What One Protein Surface Asks of an Antibody: A Residue-by-Residue Walk

The target is a polymerase nucleotidyl transferase domain-containing protein from Bacteria.

Target sequence: MKRIVLHNDTSHQLTKTTLINFLQSNKEYFKYKYGVIRIGLFGSFAKNKYTSTSDIDLIIMMENEKKNIHNYLAFKKELEHILKRKVDIGFEHTIKKSVKDEILKDIIYV

Starting antibody, VH and VL: VH: EVQLVESGGGLMRPGGSLKLSCAASGFTFSDYDMSWVRQTPEKRLEWVAYIQAILGLKYYADTEKGRFTISRDNAKNTLYLQLSSLKIEDTAMYYCVRGGEYSLFKLYWGQGTSVTVSS VL: DIKMTQSPSSMYASLGERVTFTCKASQDVYIAVSWFQQRPGKSPKTLIYRANFLDDGVPSRFSGSGSGQDYSLTISSLEYEDMGVYFCLQDLKFPYTFGGGTKLELK

Modelled complex:
């Protein structure tokens, strides 16, 4: 099998549960490869309101030594390739105060 | 169809210089990290140099110690490796290698170009 | 640098046999392992990435597994075209490093 967890979107394999399991099982890989040390899921997937076309919304923290545009884009592109979905990634420190409380209500840290 | 075609190899004496080229086609060259990997006569594979797509940062294996320079020309879809102060142990087949978009997620290998250094 | 050790350096097998290649990393590489096949006179070709993902166009008789420091590549039923040298690679941390390779020959 060419994929371990997910097929293309027409198979409808991506759920909140499979997404969380994937992120959890690859957490150390993301940390040591890209410097991603914390991953929070929010938005429609976290709320169980996603559709077959919903974007995946993440908030991350990166370790300082690896925090650069190359590692950010590499992480984002690998996720999009494997998950077959657009992935929107923000940093905790860049979240506007007015939106922060709503995001934190439903955030799921992996 | 993705293609990577290396050229510029040849027979050189120690201390010489040589510039290798890799012509890329079939993909958006500027989106991909690119590398040079060499295979010695003993068939060992060694990573030589790596250049990032976006930041243009360059990384070299310790054995090269400033003798080699990787560069890219995105307008020409071409990757380069400048070899200087050649040594006998630099004898190898040199491969152009494409990684994934901004990562080495999946590798695609070129055909190779041969460099022989002998006295 | 992370050292990748492949053993044995050569193996012999018959058509139809199950063949397993092994690769040991000097430290945990967190599934950042790829496998390559090099047929005689050809450049390397990617078989497996991220320890167990099959690259496009690779026959399903190939599979990868492993975690931590220990990884393997398996051919479920050897075919004539599978002759060549098999390499592992870690791409967790630069410099990215290859194993020494295992040559597969027919008995």
């Amino acid at each position: 099998m060419k994929r371990i967890v997910l097929h293309n979107d027409t198979s409808h394999q991506l759920t909140k549960t499979t997404l969380i399991n994937f992120l959890q099982s690859n957490k150390e890989y993301f940390k040591y490869k890209y410097g991603v040390i914390r991953i929070g899921l929010f938005g429609s997937f976290a709320k169980n309101k996603y559709t077959s076309t919903s974007d995946i919304d993440l908030i991350i923290m990166m370790e300082n030594e690896k925090k650069n545009i190359h590692n950010y884009l590499a992480f984002k592109k690998e996720l999009e390739h494997i998950l077959k979905r657009k992935v929107d990634i923000g940093f905790e420190h860049t979240i506007k105060k007015s939106v922060k409380d709503e995001i934190l209500k439903d955030i799921i840290y992996v | 169809e993705v293609q990577l075609v290396e050229s510029g190899g040849g027979l050189m004496r120690p201390g010489g210089s040589l510039k290798l080229s890799c012509a890329a086609s079939g993909f958006t060259f500027s989106d991909y990290d690119m590398s040079w990997v060499r295979q010695t006569p003993e068939k060992r594979l060694e990573w030589v140099a790596y250049i990032q797509a976006i930041l243009g940062l360059k990384y070299y294996a310790d054995t090269e110690k400033g003798r080699f320079t990787i560069s890219r020309d995105n307008a020409k879809n071409t990757l380069y490796l400048q070899l200087s102060s050649l040594k006998i142990e630099d004898t190898a087949m040199y491969y152009c290698v494409r990684g994934g978009e901004y990562s080495l997620f999946k590798l695609y290998w070129g055909q190779g170009t041969s460099v022989t250094v002998s006295s | 640098d992370i050292k990748m050790t492949q053993s044995p350096s050569s193996m012999y097998a018959s058509l139809g046999e199950r063949v397993t290649f092994t690769c040991k990393a000097s430290q945990d590489v967190y599934i950042a392992v790829s496998w390559f096949q090099q047929r005689p006179g050809k450049s390397p070709k990617t078989l497996i990435y991220r320890a167990n993902f099959l690259d496009d166009g690779v026959p399903s008789r190939f599979s990868g597994s492993g975690s931590g420091q220990d990884y393997s590549l398996t051919i479920s039923s050897l075919e004539y075209e599978d002759m060549g040298v098999y390499f592992c690679l870690q791409d967790l941390k630069f410099p990215y490093t290859f194993g020494g390779g295992t040559k597969l020959e027919l008995k």

Every structure and every binding effect described here was computed with a model; none was measured in a laboratory.

What happens when two aromatic side chains of VL become small and polar? The first round tries Y30N + F53S, with residues numbered sequentially along each chain. In the starting design, VL Y30, in CDR-L1, packs against target E28, Y29 and Y32, while VL F53, in CDR-L2, packs against target I82. The pair is strongly disfavored by the calculation, so the starting design remains the running best. The model finds no dependable placement for either new side chain. Losing two aromatic surfaces at once probably hurts, but the round cannot divide the blame.

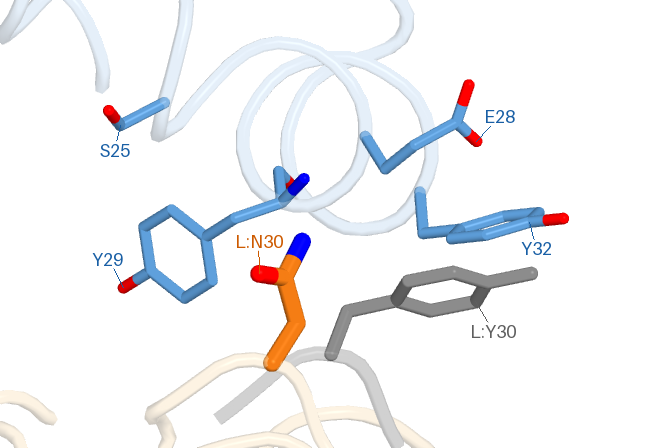
VL Y30N, with the old side chain in gray, the new one in orange and target residues S25, E28, Y29 and Y32 in blue. In every panel, a dashed line is a polar contact in that particular model; the description keeps to bonds found in a majority of the models.

How does the interface respond when each chain changes one CDR2 residue, VH L55R + VL R50N? VH L55 packs on target N68, I69 and H70. VL R50 hydrogen-bonds to target N26, packs on Y29 and I82, and forms a salt bridge with E78. The calculation rates the combination as very unfavorable, and neither swap is kept. Neither new residue has a pose worth trusting. One side chain gains a positive charge and the other loses one, and the asparagine can no longer pair with E78, which likely contributes.

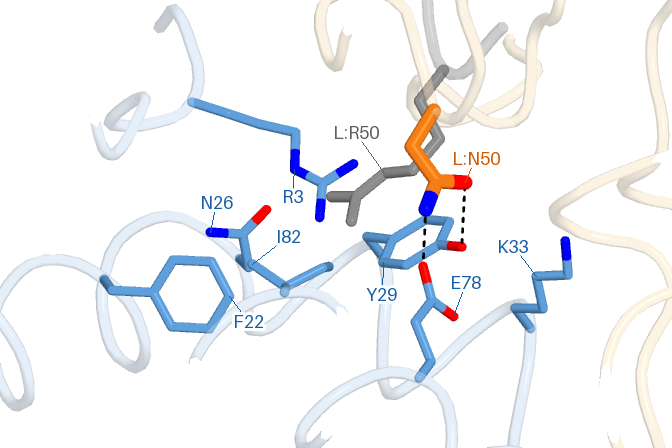
VL R50N beside target residues R3, F22, N26, Y29, K33, E78 and I82.

Can two VL leucines give way to polar or charged residues, as in L54Q + L92R? VL L54, in CDR-L2, has no steady target contact at this stage, whereas VL L92, in CDR-L3, packs on target Y32. Binding is predicted to diminish greatly, and the running best stands. The new contacts cannot be read with confidence. A plausible factor is that R92 brings a positive charge close to target K33, though L54Q changed at the same time.

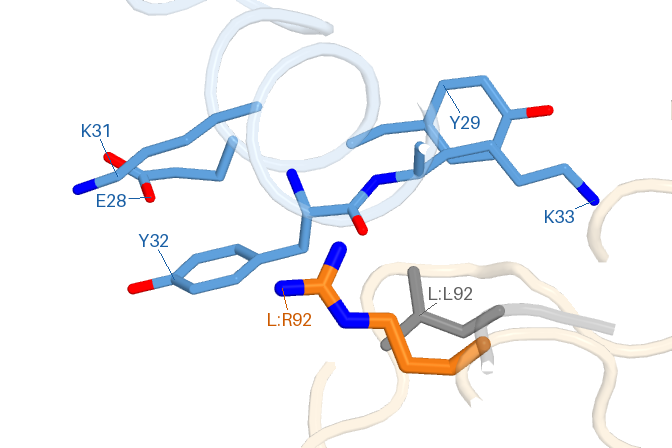
VL L92R, laid onto the earlier design's pose, near target residues E28, Y29, K31, Y32 and K33.

Does one extra carbon matter at VL D56? The swap is D56E, in CDR-L2, at a position with no steady target contact. The calculation is indifferent: the two versions come out about level, and the running best keeps D56. E56 touches nothing steadily either. Elsewhere, VH S103 now packs on target A74 and VL I31 on Y29, while VH Y50 loses its hydrogen bond to H70. The charge is unchanged and the site lies off the contact surface, which fits the flat result.

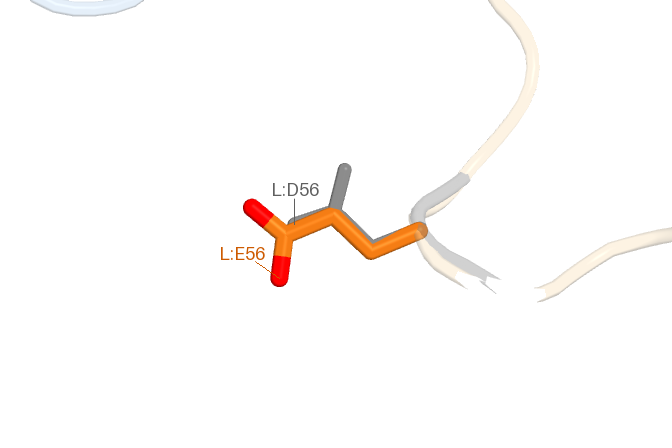
VL D56E, with the old binder laid onto the new pose and no target residue close enough to be drawn.

What if VL Y30 becomes a long, positively charged residue? Y30R is made alone this time, replacing the tyrosine that packs on target E28, Y29 and Y32. The swap is disfavored by the calculation, and Y30 stays. No confident placement emerges for the arginine. Target E28 might be expected to welcome a positive charge, but any such attraction does not appear to make up for the lost aromatic ring.

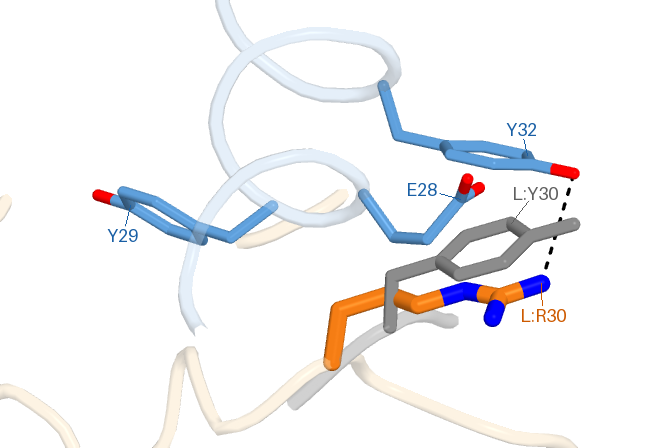
VL Y30R near target residues E28, Y29 and Y32.

How do a histidine in CDR-H2 and a reshaped aliphatic side chain in CDR-L3 fare together? The round tries VH Y50H + VL L92I. VH Y50 hydrogen-bonds to target H70, and VL L92 packs on target Y32. Together they are computed to be favorable, so both are carried forward in a new running best. H50 makes no steady contact, while I92 packs on both Y32 and K33. VH S103 now reaches target Y34, VL I31 packs on Y29, and the backbone of VL R50 hydrogen-bonds to R3. Isoleucine keeps the greasy character of leucine, which suits Y32, but the gain belongs to the pair, not to either swap.

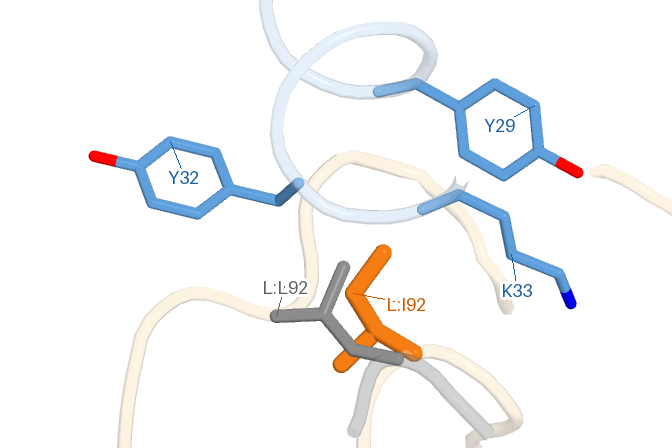
VL L92I near target residues Y29, Y32 and K33.

Does the improved background change the answer for VL Y30R? The tyrosine still packs on target E28, Y29 and Y32. Again the model predicts that the swap diminishes binding, and the running best keeps Y30. This time the arginine has a readable pose: it packs on Y29 and Y32 and hydrogen-bonds to Y32, but its contact with E28 is gone. VL R50 gains packing on I82, while VH S103 loses Y34. The new hydrogen bond seems not to repay the loss of the aromatic side chain.

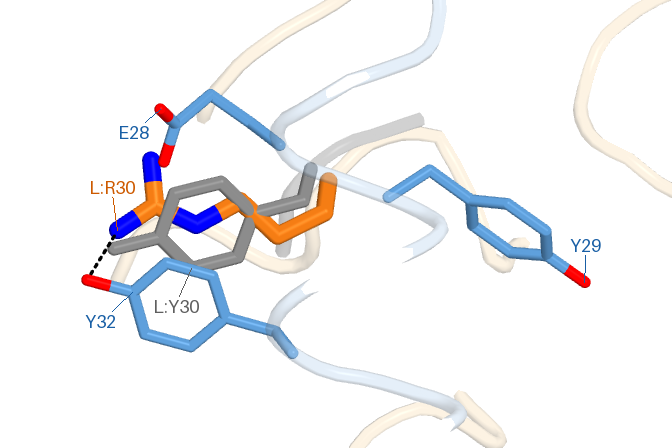
VL Y30R in the updated design, near target residues E28, Y29 and Y32.

Is it the length of VL R50 that counts, or its charge? R50Q keeps a fairly long polar side chain but removes the positive charge. In the running best, R50 hydrogen-bonds to target N26, packs on Y29 and E78, forms a salt bridge with E78, and uses its backbone to hydrogen-bond to R3. The swap is computed to be highly unfavorable and is dropped. Q50 has no reliable pose. An uncharged glutamine cannot make a salt bridge with E78, the likeliest reason for so large a drop.

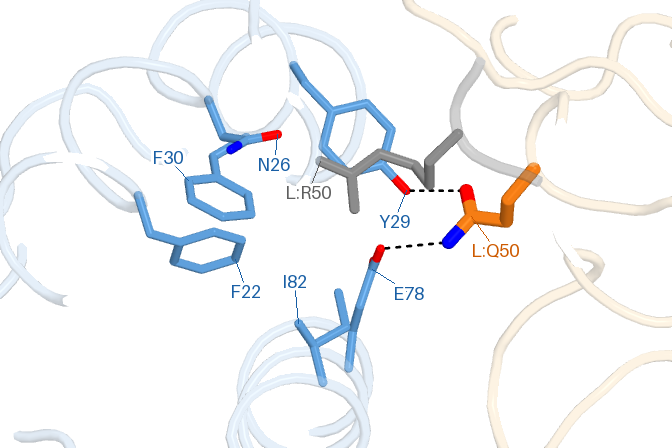
VL R50Q near target residues F22, N26, Y29, F30, E78 and I82.

What does a side chain add where there was none? VH G100V fills a CDR-H3 position that has no steady contact with the target. The swap is predicted to boost binding, and V100 joins the running best. It packs on target H81. Nearby, VL Y49 trades a hydrogen bond to H81 for packing on I82, and VH S103 loses its contact with Y34. The added hydrophobic surface against H81 probably outweighs what is given up.

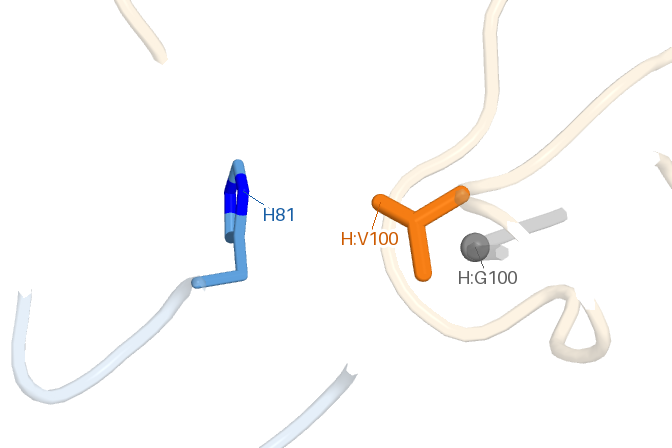
VH G100V beside target residue H81.

How much of the VL F53 side chain is needed? F53A cuts it back to a single methyl group. In the current design, F53 packs on target H7, N8 and I82. The calculation disfavors the trimmed version, so F53 stays. A53 has no steady contact with the target, and VL Y49 also loses I82, although R50 picks up packing there. The simplest reading is that alanine is too small to cover this hydrophobic patch.

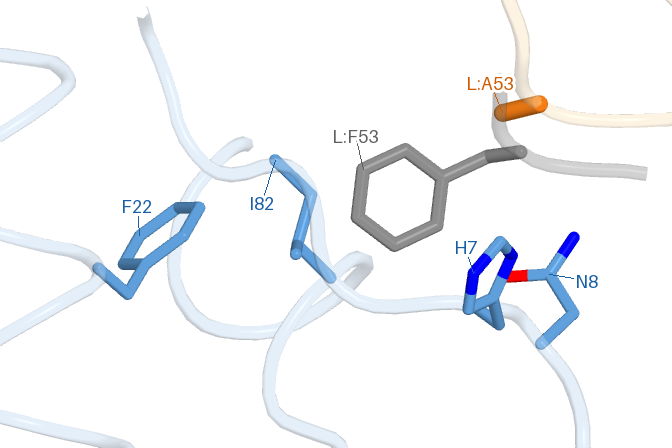
VL F53A near target residues H7, N8, F22 and I82.

Could a more polar residue serve at VL position 31? I31T is in CDR-L1, where the isoleucine makes only marginal contact with target N26 and Y29. Binding is predicted to improve, and T31 is carried forward. The threonine's own contacts, with R3 and N26, are just as slight. VL F53 gains packing on V5, while Y49 loses I82. These modest shifts do not clearly explain the gain. A polar side chain may simply sit more comfortably beside R3 and N26.

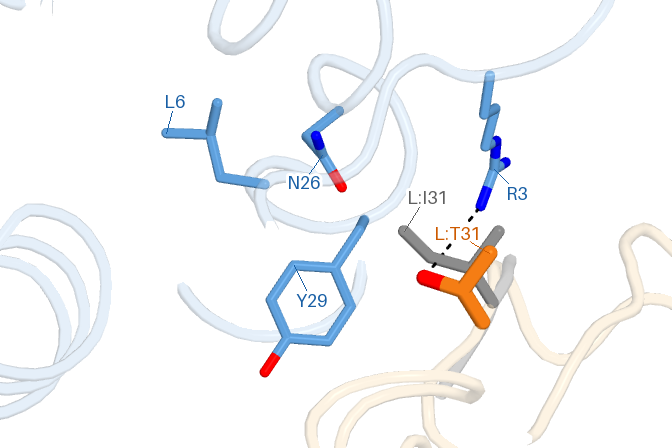
VL I31T near target residues R3, L6, N26 and Y29.

Must VL 53 be aromatic, or is a bulky hydrophobic residue enough? F53M tests this in CDR-L2, where F53 now packs on target V5, L6 and I82. Neither version has a clear edge in the calculation, and the running best keeps phenylalanine. M53 holds on to I82 but loses V5 and L6. Methionine is still large and hydrophobic, which may be why it holds its own where alanine did not.

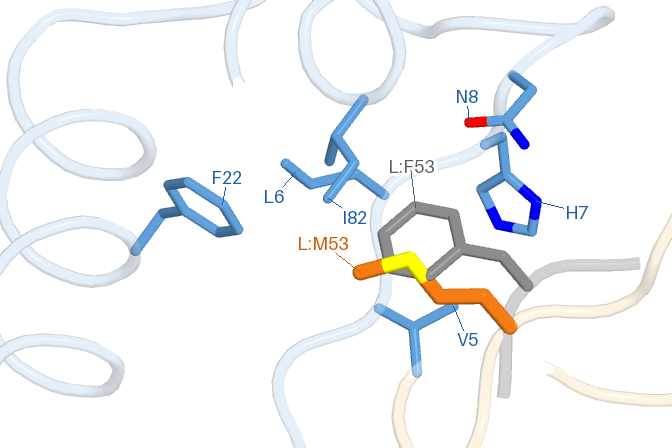
VL F53M near target residues V5, L6, H7, N8, F22 and I82.

What follows when both CDR3 loops change, with VH F105P + VL I92F? VH F105 packs on target E78 and I82, and VL I92 packs on Y29, Y32 and K33. The pair is strongly disfavored, and neither swap is kept. P105 retains only E78, and F92 only Y32. Contacts with target H70 vanish too: the hydrogen bond and packing from VH D33, and the backbone hydrogen bond from VH Y102. Proline's rigid ring may disturb CDR-H3, but the two effects cannot be separated.

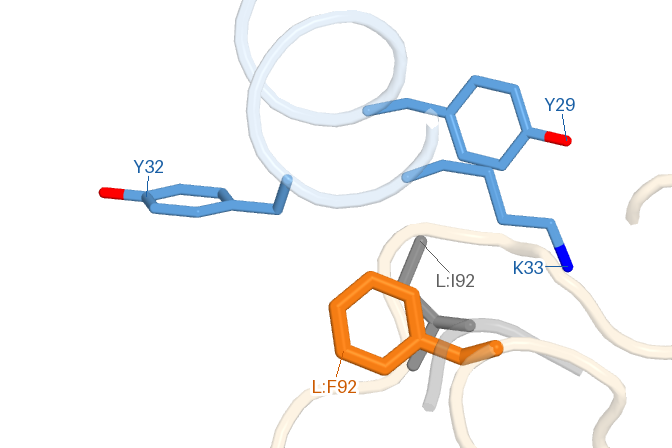
VL I92F near target residues Y29, Y32 and K33.

Does a large aromatic residue find extra grip at VL N52? The swap is N52W, in CDR-L2, where the asparagine packs on target V5. The outcome is essentially neutral, and N52 is retained. W52 packs on H7 instead, while neighboring F53 loses its contact with V5. The tryptophan seems to exchange contacts rather than add them, so its greater size brings no predicted advantage.

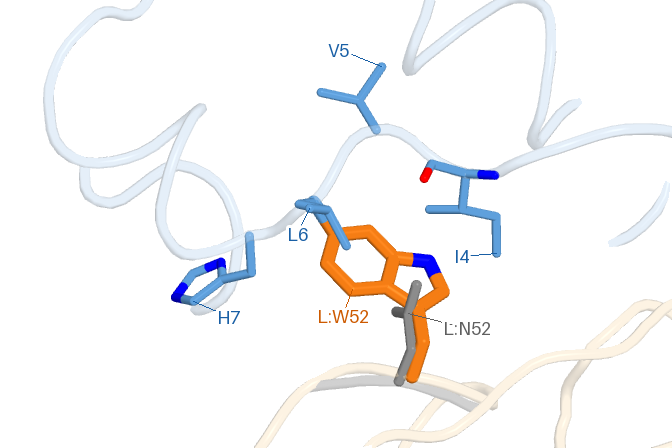
VL N52W near target residues I4, V5, L6 and H7.

Will a shorter acid do the same job at VH E101? E101D is in CDR-H3, where the glutamate packs on target K77 and hydrogen-bonds to H81. The swap is computed to be neither favorable nor unfavorable to any real degree, and E101 stays. D101 keeps its packing on K77 but loses the hydrogen bond to H81. The retained negative charge beside a lysine may account for the small effect.

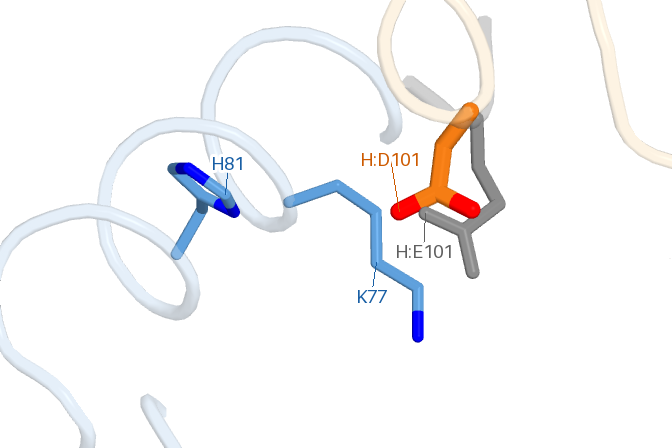
VH E101D near target residues K77 and H81.

The overall best is therefore the design holding VH Y50H and G100V with VL I31T and L92I, strongly favored over the starting antibody by the calculation.

Best design, VH and VL: VH: EVQLVESGGGLMRPGGSLKLSCAASGFTFSDYDMSWVRQTPEKRLEWVAHIQAILGLKYYADTEKGRFTISRDNAKNTLYLQLSSLKIEDTAMYYCVRGVEYSLFKLYWGQGTSVTVSS VL: DIKMTQSPSSMYASLGERVTFTCKASQDVYTAVSWFQQRPGKSPKTLIYRANFLDDGVPSRFSGSGSGQDYSLTISSLEYEDMGVYFCLQDIKFPYTFGGGTKLELK

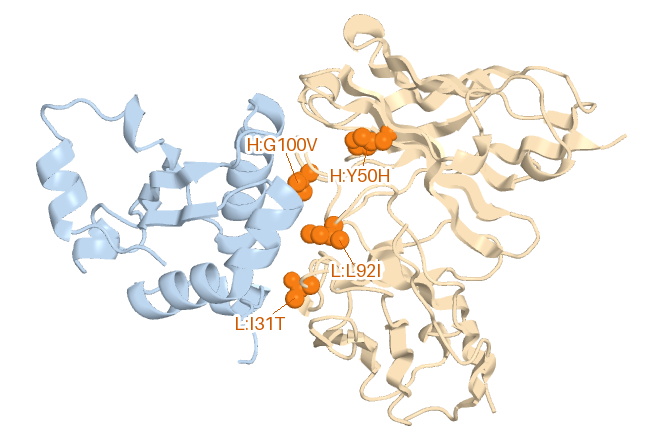
The whole complex, with the target in pale blue, the binder in pale orange, and the side chains that differ from the start as orange spheres.

What does this target want from a binder? The predictions favor, first, a positively charged side chain at VL 50, where arginine pairs with target E78 and also reaches N26. Glutamine alone is costly there, and asparagine appeared only in a losing pair. At VL 30 they favor tyrosine against E28, Y29 and Y32: arginine falls short twice, and the pair containing asparagine also loses. At VL 53 the need is for a large hydrophobic side chain over I82, with phenylalanine and methionine about equal and alanine too small.

Some lessons are less certain. A branched aliphatic residue at VL 92 looks suitable beside Y29, Y32 and K33, but every swap there was paired with another, so its own share is unknown. The same caution applies to VH H50. On the VH side, valine at 100 adds useful hydrophobic contact with H81, and either acid works at 101 beside K77. VH D33, L55, Y102 and F105 cover much of the remaining surface, around H70, L73 and I82, and VL D91 forms a salt bridge with K33. These were never tested alone, so keeping them is prudent rather than proven.

What to avoid, on these predictions, is removing the charge at VL 50, replacing the tyrosine at VL 30, or shrinking the side chain at VL 53. VL 52 and 56 tolerated the swaps tried but offered no gain, and threonine at VL 31 helps for reasons the contacts leave open.